Target, a bacterial GIY-YIG domain-containing protein (possibly a single domain of it): MKSFYAYIMASKRNGTLYVGSTSDLIKRVWEHKNKVIPGFSARYNVHILVYYEVHETYIEAARREKRFKNWCRQWKLNLIEELNPEWRDLYEEICS

Starting binder, a nanobody: EVQLVESGGGLVQAGGSLRLSCVASGIDKRIFPMAWYRQPPGNERDWVATISGKIADYADSVKGRFTVSRDNAKNTLYLQMNSLEPEDTATYYCWDLLRRIWGQGTLVTVSS

A model of the two together, with the target as the first chain:
């Protein structure tokens, strides 16, 4: 089954956050880390994968991305602190 | 090994209530965002509700009637279903949004 992802990237603990969705999380995070995506994430060095979730359809992942973008910053911080309190880069986890 | 087990389904009259449970085993104390889906007979699986931290989202068809909640101490996700309608008849599944794990499902049948 193909999976779709909604995710949050960060520049550092409690830093700049970037929200996105994708069908290929490993590739998309690599692109953020290597600044091949022009704009906001490259400008603010958003390179740490701090949160992701998996959906069965593109529409569901896109809905979650839209919800996250409408959340205030504190709600996103609360989610990260609950699920990833060390603000670990989850990239190694998804590549293994 | 992480496993999800749903329970609480059954036969209920229209207008009635049921509370579904989804127990997660093999997980430490950390709770991931989780969702409820349902598959009506002969139809595709539909999203019902998602809970992330303390924020819940619902499909339009169940807003005001269903409430998702969780008990972190028991690693259990709940779906309180009120004012049930025959259209709510389906097998209900829980979904772990981090680990891509489905439960086995629990059948809810709502008769008129």
């Amino acid at each position: 089954m193909k999976s779709f992802y909604a995710y949050i990237m960060a520049s550092k603990r409690n830093g700049t956050l970037y929200v996105g969705s994708t069908s290929d999380l490993i590739k998309r995070v690599w692109e953020h880390k290597n600044k091949v995506i022009p704009g906001f994430s490259a400008r603010y060095n958003v390179h740490i994968l701090v949160y992701y979730e998996v959906h069965e359809t593109y529409i569901e992942a896109a809905r979650r991305e839209k919800r996250f973008k409408n959340w205030c910053r504190q709600w996103k911080l609360n989610l990260i602190e609950e699920l990833n309190p060390e603000w670990r880069d989850l990239y190694e986890e998804i590549c293994s | 090994e992480v496993q999800l087990v749903e329970s609480g389904g059954g036969l209920v009259q229209a207008g009635g209530s049921l509370r579904l449970s989804c127990v997660a085993s093999g997980i430490d104390k950390r709770i991931f965002p989780m969702a409820w889906y349902r598959q009506p007979p002969g139809n595709e699986r539909d999203w019902v509700a998602t809970i992330s931290g303390k924020i819940a989202d619902y499909a339009d068809s169940v807003k005001g009637r269903f409430t998702v909640s969780r008990d972190n101490a028991k690693n259990t996700l709940y779906l309180q279903m009120n004012s049930l309608e025959p259209e709510d008849t389906a097998t209900y599944y829980c979904w772990d949004l981090l680990r891509r794990i489905w439960g086995q499902g629990t059948l809810v049948t709502v008769s008129s």

The site spans a stretch of target strand from Tyr51 to His55, the loop residues Glu56 and Trp71, and neighboring helices. These helices present a charged patch (Glu60, Arg63, Arg64, Arg67) and a largely nonpolar one (Trp75, Leu79, Leu83) with Glu82 beside it. The nanobody meets this surface with its three binding loops, CDR1 to CDR3, and part of its framework. Residues are numbered sequentially along each chain, not by an antibody scheme.

All structures and effects on binding here are a prediction model's plausible guesses, and none has been measured. Each variant makes substitutions in the binder and is compared with the parent sequence, the best design up to that point.

What happens with aspartate in place of Ser52 and valine in place of Trp95? In CDR2, Ser52 hydrogen-bonds to target Arg64 and rests against Trp71. In CDR3, Trp95 lies against target Val54 and hydrogen-bonds to its backbone.

Prediction: Computed binding goes down sharply, and the model cannot place the binder reliably. Aspartate might seem a good partner for arginine, but a charge beside an aromatic ring may be costly to bury, and valine cannot make tryptophan's side-chain hydrogen bond.

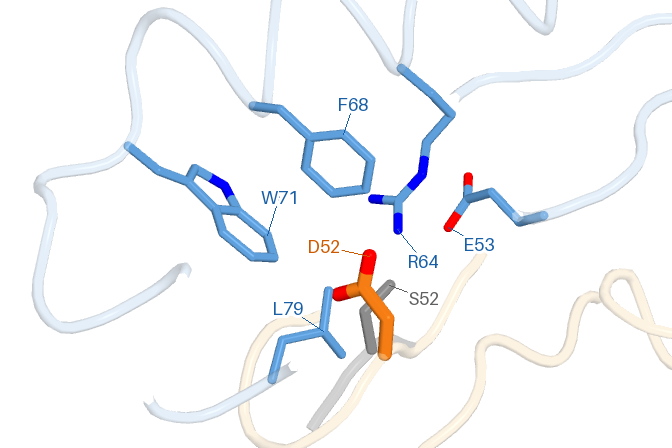
Aspartate in place of Ser52, near target Arg64, Trp71 and Leu79, with the old side chain gray, the new one orange and target residues blue. Each close-up shows one of several predicted models, with close polar atoms joined by dashes; the discussion ignores those that don't recur across predictions.

How does the binder fare with leucine in place of Arg30 and glutamine in place of Arg100? Arg30, in CDR1, touches target Leu83 and hydrogen-bonds to its backbone. Arg100, in CDR3, hydrogen-bonds to target Ser3 and leans on Val54.

Prediction: This variant is far less likely to bind, by the model, and has no dependable pose. Leucine's inability to donate a side-chain hydrogen bond may contribute.

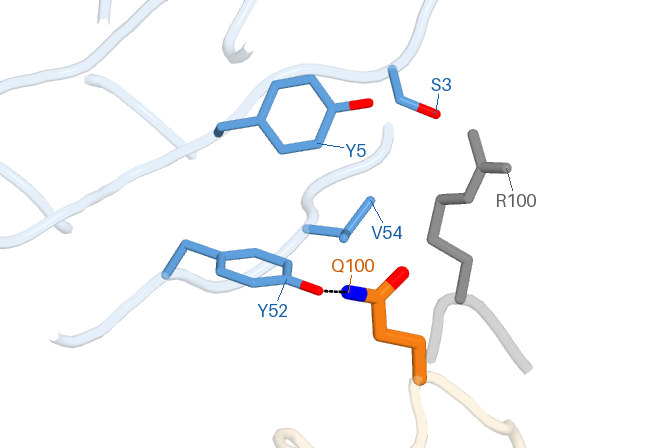
Glutamine in place of Arg100, with target Ser3, Tyr5, Tyr52 and Val54.

What about asparagine in place of Arg30, the neighbor of target Leu83, with isoleucine in place of Leu97? In CDR3, Leu97 sits against target Glu53 and His55, and its backbone hydrogen-bonds to that of Val54.

Prediction: Predicted affinity falls steeply, leaving the new contacts uncertain. Asparagine may be too short to reach where arginine does, and isoleucine, which branches close to the main chain, could disturb the backbone pairing.

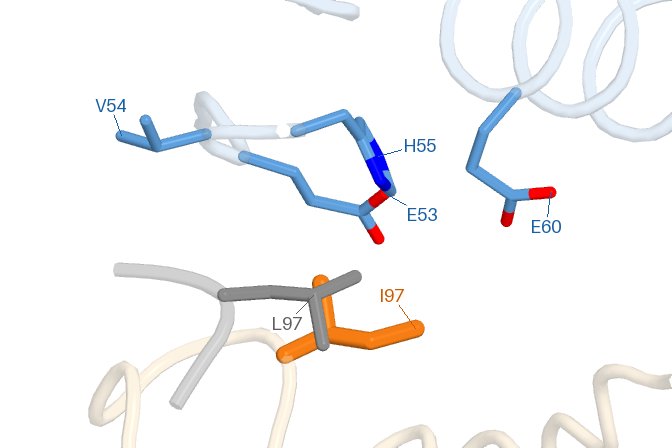
Isoleucine in place of Leu97, beside target Glu53, Val54 and His55.

What follows from tyrosine in place of Phe32 and serine in place of Ile55? Phe32, in CDR1, contacts target Leu83, while Ile55, in CDR2, nestles against target Trp71 and Trp75.

Prediction: The pair is predicted to weaken binding greatly, and no convincing complex emerges. Serine probably offers the tryptophans too little nonpolar surface, though tyrosine's added hydroxyl may also fit poorly.

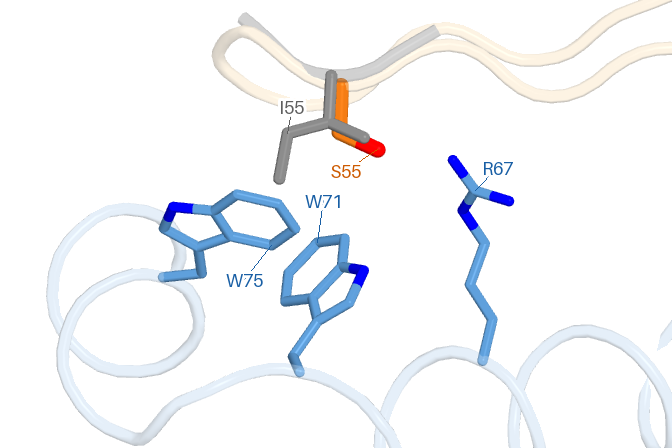
Serine in place of Ile55, with target Arg67, Trp71 and Trp75.

Suppose the binder has arginine in place of Ile55 and proline in place of Leu97. The old residues meet the target's tryptophan pair and its Glu53 to His55 strand, respectively. Which way does computed binding move?

Prediction: It goes far down, with no trustworthy pose. Proline lacks a backbone amide hydrogen and may disrupt pairing with the strand, while arginine brings a charge to a nonpolar contact.

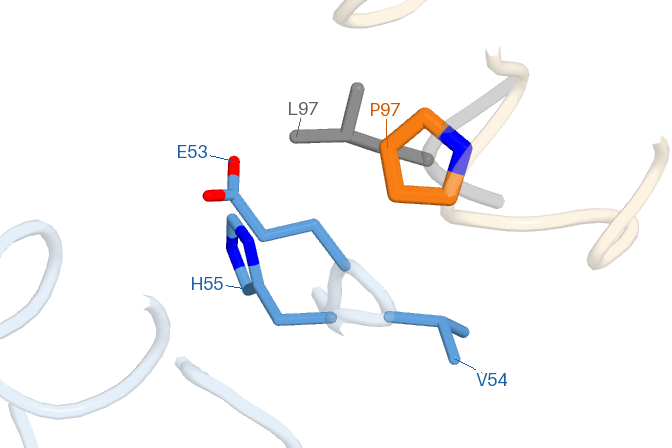
Proline in place of Leu97, alongside target Glu53, Val54 and His55.

What is the effect of isoleucine in place of Leu97 together with tyrosine in place of Arg100? Leu97 runs along the target strand, and Arg100 reaches target Ser3 and Val54.

Prediction: By the model, the variant is much less likely to bind, and its placement is unresolved. Both variants with isoleucine at 97 fare badly, which casts suspicion on it, but each carries a second substitution.

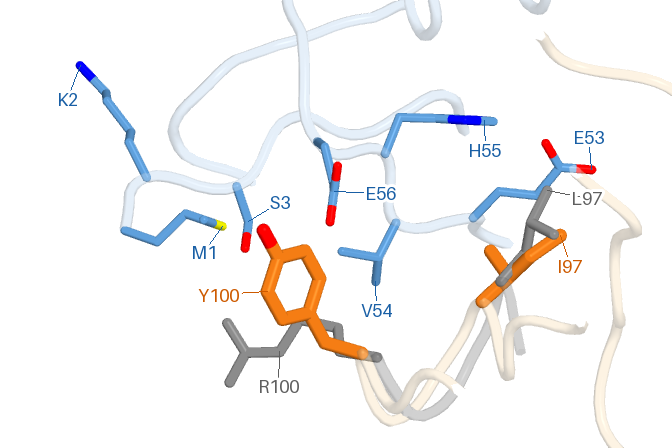
Tyrosine in place of Arg100 and isoleucine in place of Leu97, near target Ser3, Glu53, Val54 and His55.

How do tyrosine in place of Thr50 and phenylalanine in place of Arg100 affect the design? Thr50, in CDR2, only grazes target Arg64, whereas Arg100 contacts target Ser3 and Val54.

Prediction: Predicted affinity falls, and the model settles on no clear arrangement. A large ring at 50 may crowd the charged helix, but there are no reliable contacts to confirm it.

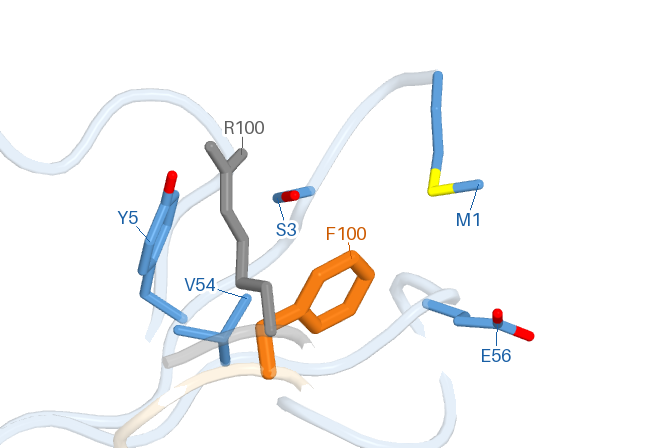
Phenylalanine in place of Arg100, with target Ser3, Tyr5, Val54 and Glu56.

What comes of valine in place of Pro33 and tyrosine in place of Asp57? Pro33, in CDR1, rests on target Tyr51 and Leu83. Asp57, in CDR2, forms salt bridges with target Arg64 and Arg67.

Prediction: Computed binding goes down heavily, without a credible pose. Losing the negative charge that faces the arginines is a likely cause, although valine could also reshape CDR1.

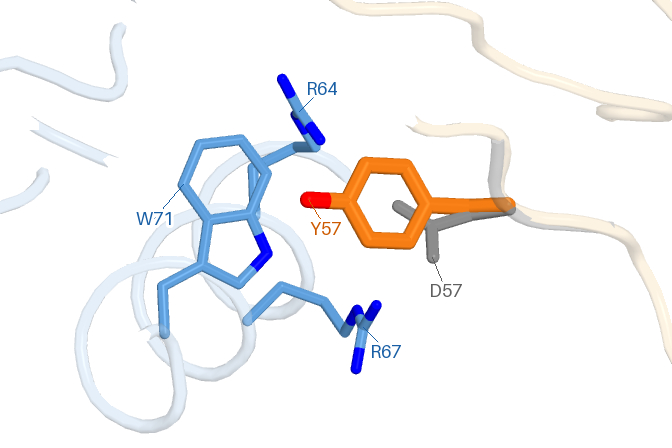
Tyrosine in place of Asp57, near target Arg64, Arg67 and Trp71.

Consider arginine in place of Leu97 and valine in place of Leu98. These CDR3 neighbors line the target strand, Leu97 at Glu53 to His55 and Leu98 at Tyr52. What does the model expect?

Prediction: These substitutions are predicted to weaken binding severely, and the binder's position is uncertain. Target Glu53 could attract arginine, but so long a side chain may not fit, and valine may cover the strand less well.

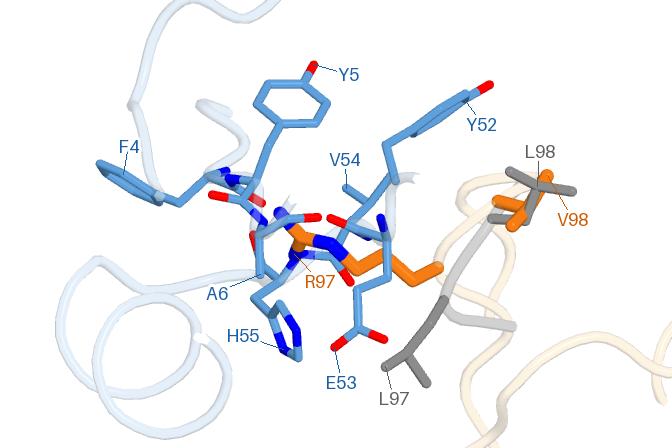
Arginine in place of Leu97 and valine in place of Leu98, along target Tyr52 to His55.

What happens with valine in place of Ile55 and isoleucine in place of Leu98? Ile55 touches target Trp71 and Trp75, and Leu98 touches target Tyr52.

Prediction: Predicted affinity rises, and this variant becomes the parent sequence. Val55 keeps contact with both tryptophans, while Ile98 now lies against target Tyr51 and Glu53. Adjusting shape while staying nonpolar seems to improve the fit, though neither substitution can be credited alone.

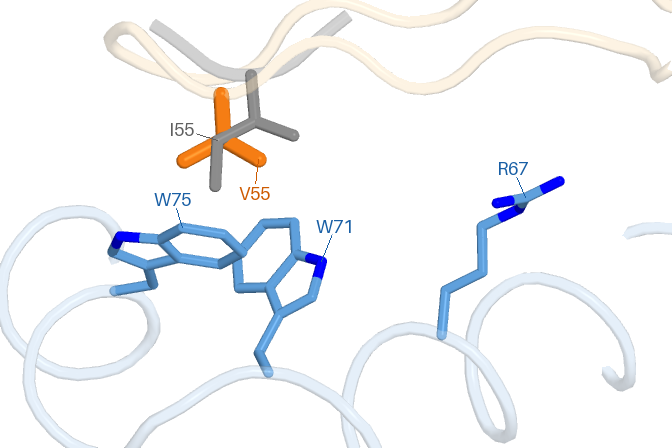
Valine in place of Ile55, with target Arg67, Trp71 and Trp75.

How does this parent respond to valine in place of Ile31 and alanine in place of Thr50? Ile31, in CDR1, just brushes target Glu82, and Thr50 makes only glancing contact with target Arg63 and Arg64.

Prediction: The variant is far less likely to bind, by the model, which finds no secure pose. Such light contacts do not explain the loss. Perhaps one or both residues support the binder's own loops.

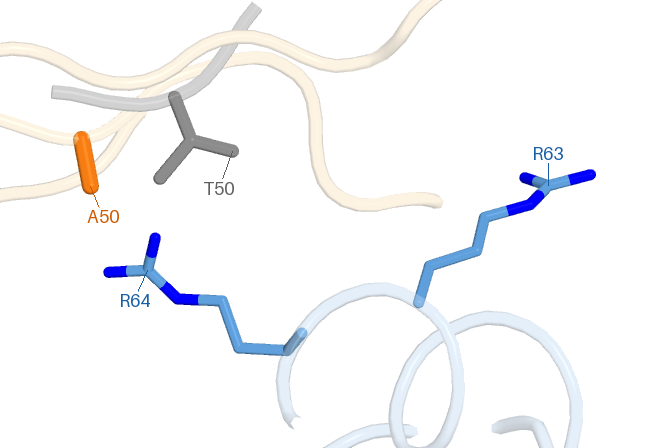
Alanine in place of Thr50, near target Arg63 and Arg64.

What about methionine in place of Pro33 and tryptophan in place of Ser52? In the parent sequence, Pro33 contacts target Leu83 and Ser52 hydrogen-bonds to target Arg64.

Prediction: Computed binding drops a long way, and the complex is poorly defined. Both replacements are bulkier, so they may hold the loops away from the target.

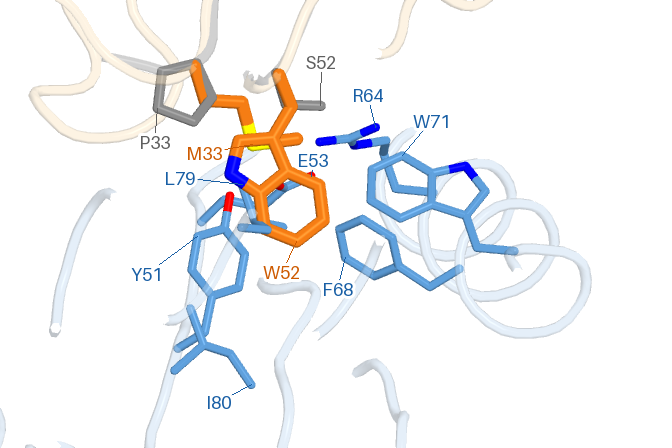
Tryptophan in place of Ser52 and methionine in place of Pro33, among target Tyr51, Arg64, Trp71 and Leu79.

What results from aspartate in place of Ser52 and phenylalanine in place of Asp57? Ser52 hydrogen-bonds to target Arg64, and Asp57 pairs its charge with target Arg64 and Arg67.

Prediction: Predicted affinity falls sharply, with no reliable pose. The substitutions move a negative charge within CDR2, and an acid at 52 apparently cannot stand in for the one at 57.

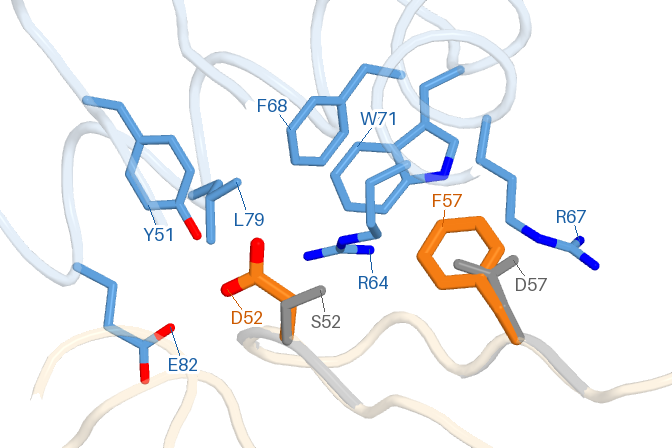
Aspartate in place of Ser52 and phenylalanine in place of Asp57, near target Arg64, Arg67 and Trp71.

How does the design fare with valine in place of Phe32 and serine in place of Pro33? Both old CDR1 residues lean on target Leu83.

Prediction: Computed binding goes up greatly, and both substitutions pass into the parent sequence. Val32 contacts target Glu82 and Leu83, and Ser33 hydrogen-bonds to target Tyr51. Elsewhere in the binder, Arg30 gains a hydrogen bond to the backbone of target Glu82, Thr50 settles against target Arg64, and Ser52 meets target Trp71. A smaller side chain and a freer backbone may together let the loops seat more closely.

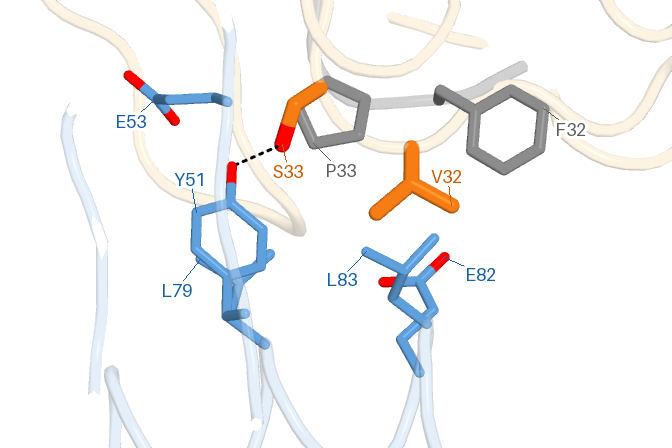
Serine in place of Pro33 and valine in place of Phe32, with target Tyr51, Glu82 and Leu83.

What is expected of aspartate in place of Ser52 with methionine in place of Leu97? Ser52 now touches target Trp71 and Leu79 while hydrogen-bonding to Arg64. Leu97 still pairs with target Val54, between Glu53 and His55.

Prediction: The combination is predicted to weaken binding drastically, and its contacts cannot be read with confidence. Every variant with aspartate at 52 fares badly, suggesting that this partly nonpolar niche disfavors a charge, though none tests it alone.

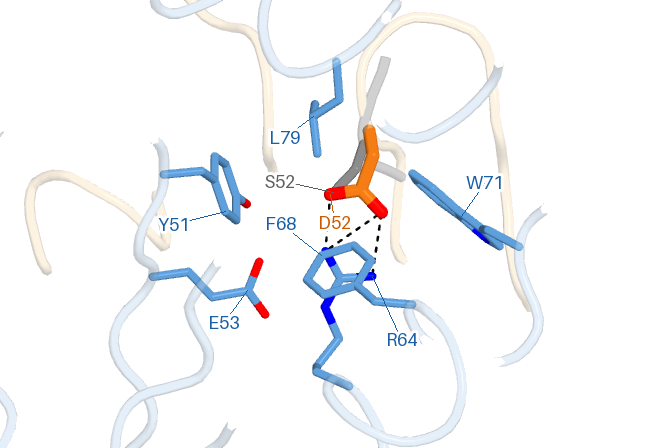
Aspartate in place of Ser52, among target Arg64, Phe68, Trp71 and Leu79.

What follows from methionine in place of Ser33 and leucine in place of Arg100? Ser33 hydrogen-bonds to target Tyr51, and Arg100 rests against target Val54.

Prediction: By the model, binding is much less likely, and no firm pose appears. Methionine removes serine's hydroxyl and adds bulk, consistent with limited room at 33, although leucine may share the blame.

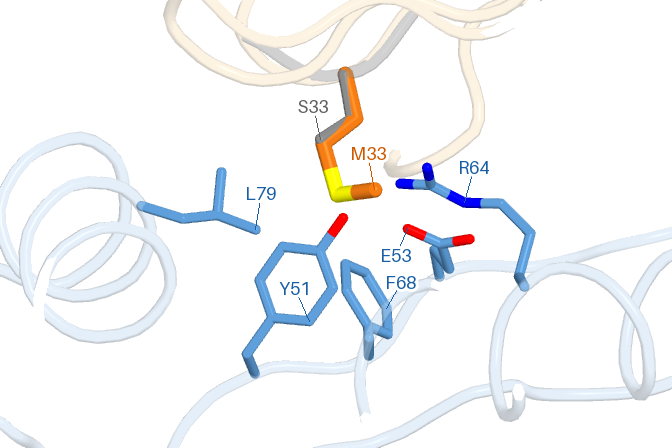
Methionine in place of Ser33, near target Tyr51, Glu53 and Arg64.

Take lysine in place of Ala56 and leucine in place of Ile98. Ala56, in CDR2, scarcely reaches target Arg67, while Ile98 now contacts target Tyr51, Glu53 and Leu83. How does predicted affinity respond?

Prediction: It falls. Lys56 remains at the fringe of target Arg67 and Leu98 keeps the same partners, but binder Thr50 loses its packing against target Arg64, as does binder Ser52 against target Leu79. Repulsion between lysine and the target's arginines may nudge CDR2, or leucine's shape may fit less well.

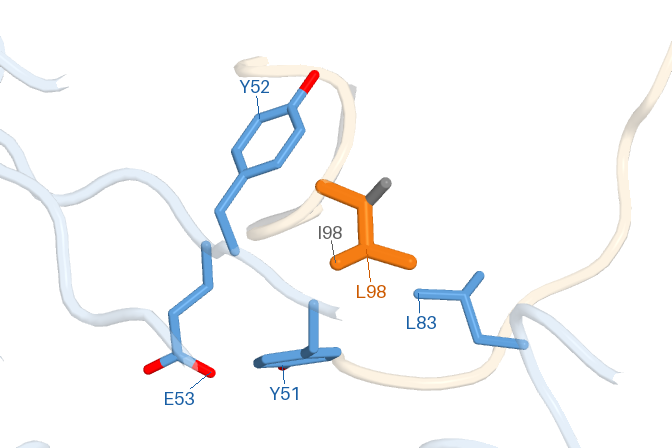
Leucine in place of Ile98, with target Tyr51, Tyr52, Glu53 and Leu83.

What happens with asparagine in place of Leu97 and glycine in place of Arg100? Leu97 touches target Glu53 and His55 and pairs with the backbone of Val54, a residue that Arg100 also contacts.

Prediction: The pair is predicted to strengthen binding and is carried forward. Asn97 keeps the backbone pairing and the contact with target Glu53, while Gly100 hardly meets Val54. Binder Ser33 gains a hydrogen bond to target Glu53, and binder Trp95 comes against target Glu56, although packing is lost between Thr50 and target Arg64 and between Ile98 and target Glu53. A more flexible CDR3 may settle better along the strand, which could explain why glycine is accommodated at 100 when variants with larger replacements lose ground.

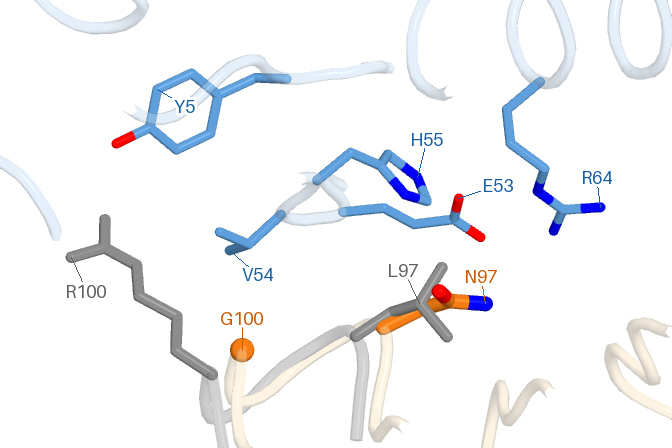
Asparagine in place of Leu97 and glycine in place of Arg100, beside target Glu53, Val54 and His55.

What is the effect of tyrosine in place of Arg30 and proline in place of Gly53? Arg30 hydrogen-bonds to the backbone of target Glu82, and Gly53, in CDR2, lightly skims target Leu79 and Glu82.

Prediction: Computed binding goes down, so the parent sequence stays. Pro53 presses against target Asn78, Leu79 and Glu82, binder Lys54 reaches target Trp75 and Asn78, and binder Ser33 gains a hydrogen bond to target Arg64. However, Tyr30 only grazes target Leu83, and binder Ser52 parts from target Leu79. Losing arginine's hydrogen bond, or stiffening CDR2, may outweigh the added contacts.

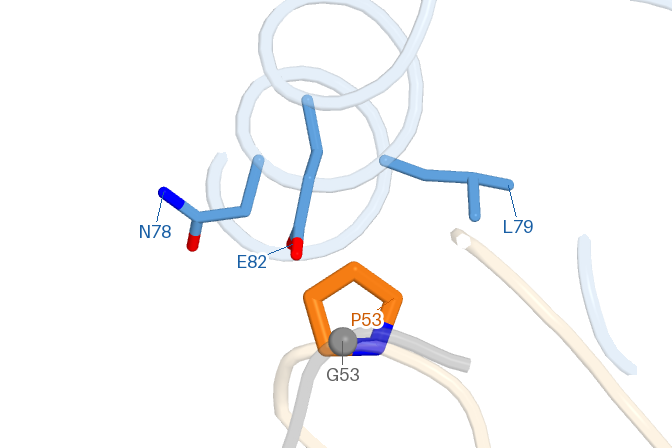
Proline in place of Gly53, with target Asn78, Leu79 and Glu82.

The best design overall carries Val32, Ser33, Val55, Asn97, Ile98 and Gly100. Its predicted affinity is far above that of the starting binder, and its interface is modelled with confidence.

Final binder: EVQLVESGGGLVQAGGSLRLSCVASGIDKRIVSMAWYRQPPGNERDWVATISGKVADYADSVKGRFTVSRDNAKNTLYLQMNSLEPEDTATYYCWDNIRGIWGQGTLVTVSS

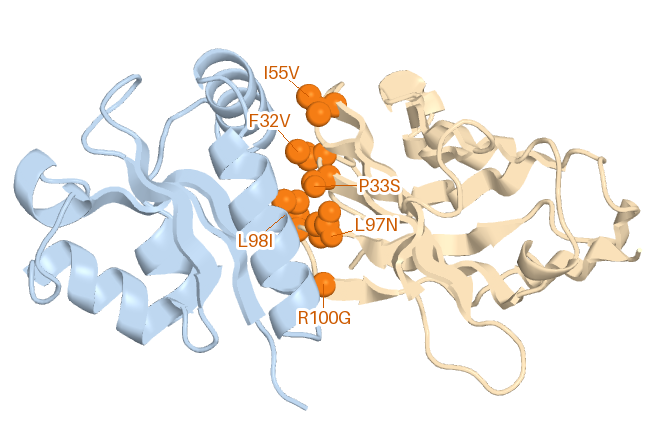
The whole final complex, with the target pale blue, the binder pale orange and side chains that differ from the start as orange spheres.

Against this target, the predictions favor a binder whose CDR3 follows the exposed strand. Trp95 and the backbone of Asn97 hydrogen-bond to the backbone of target Val54, nonpolar Ile98 covers target Tyr51 and Leu83, and position 100 needs no side chain, at least alongside Asn97. In the other loops, compact residues are favored: valine at 32 against target Glu82 and Leu83, valine at 55 against target Trp71 and Trp75, and serines at 33 and 52 to hydrogen-bond with target Glu53 and Arg64.

Around these, the predictions favor complementary polar groups, with Asp57 facing target Arg64 and Arg67, and Arg30 reaching the backbone of target Glu82. The binder's framework also contributes, though no variant tests it: Arg70 and Asn72 engage target Glu82, while Tyr37, Trp47 and Trp102 meet target Glu60, Arg63 and Glu56, respectively.

The predictions disfavor bulk at binder positions 33 and 52, an acid at 52, a polar or charged residue at 55, an aromatic ring at 57, and replacement of Arg30 or Thr50. Variants with proline, isoleucine, methionine or arginine at 97 also fare poorly. Because all substitutions come in pairs, these preferences are inferences from combinations, and any one of them might differ in another setting.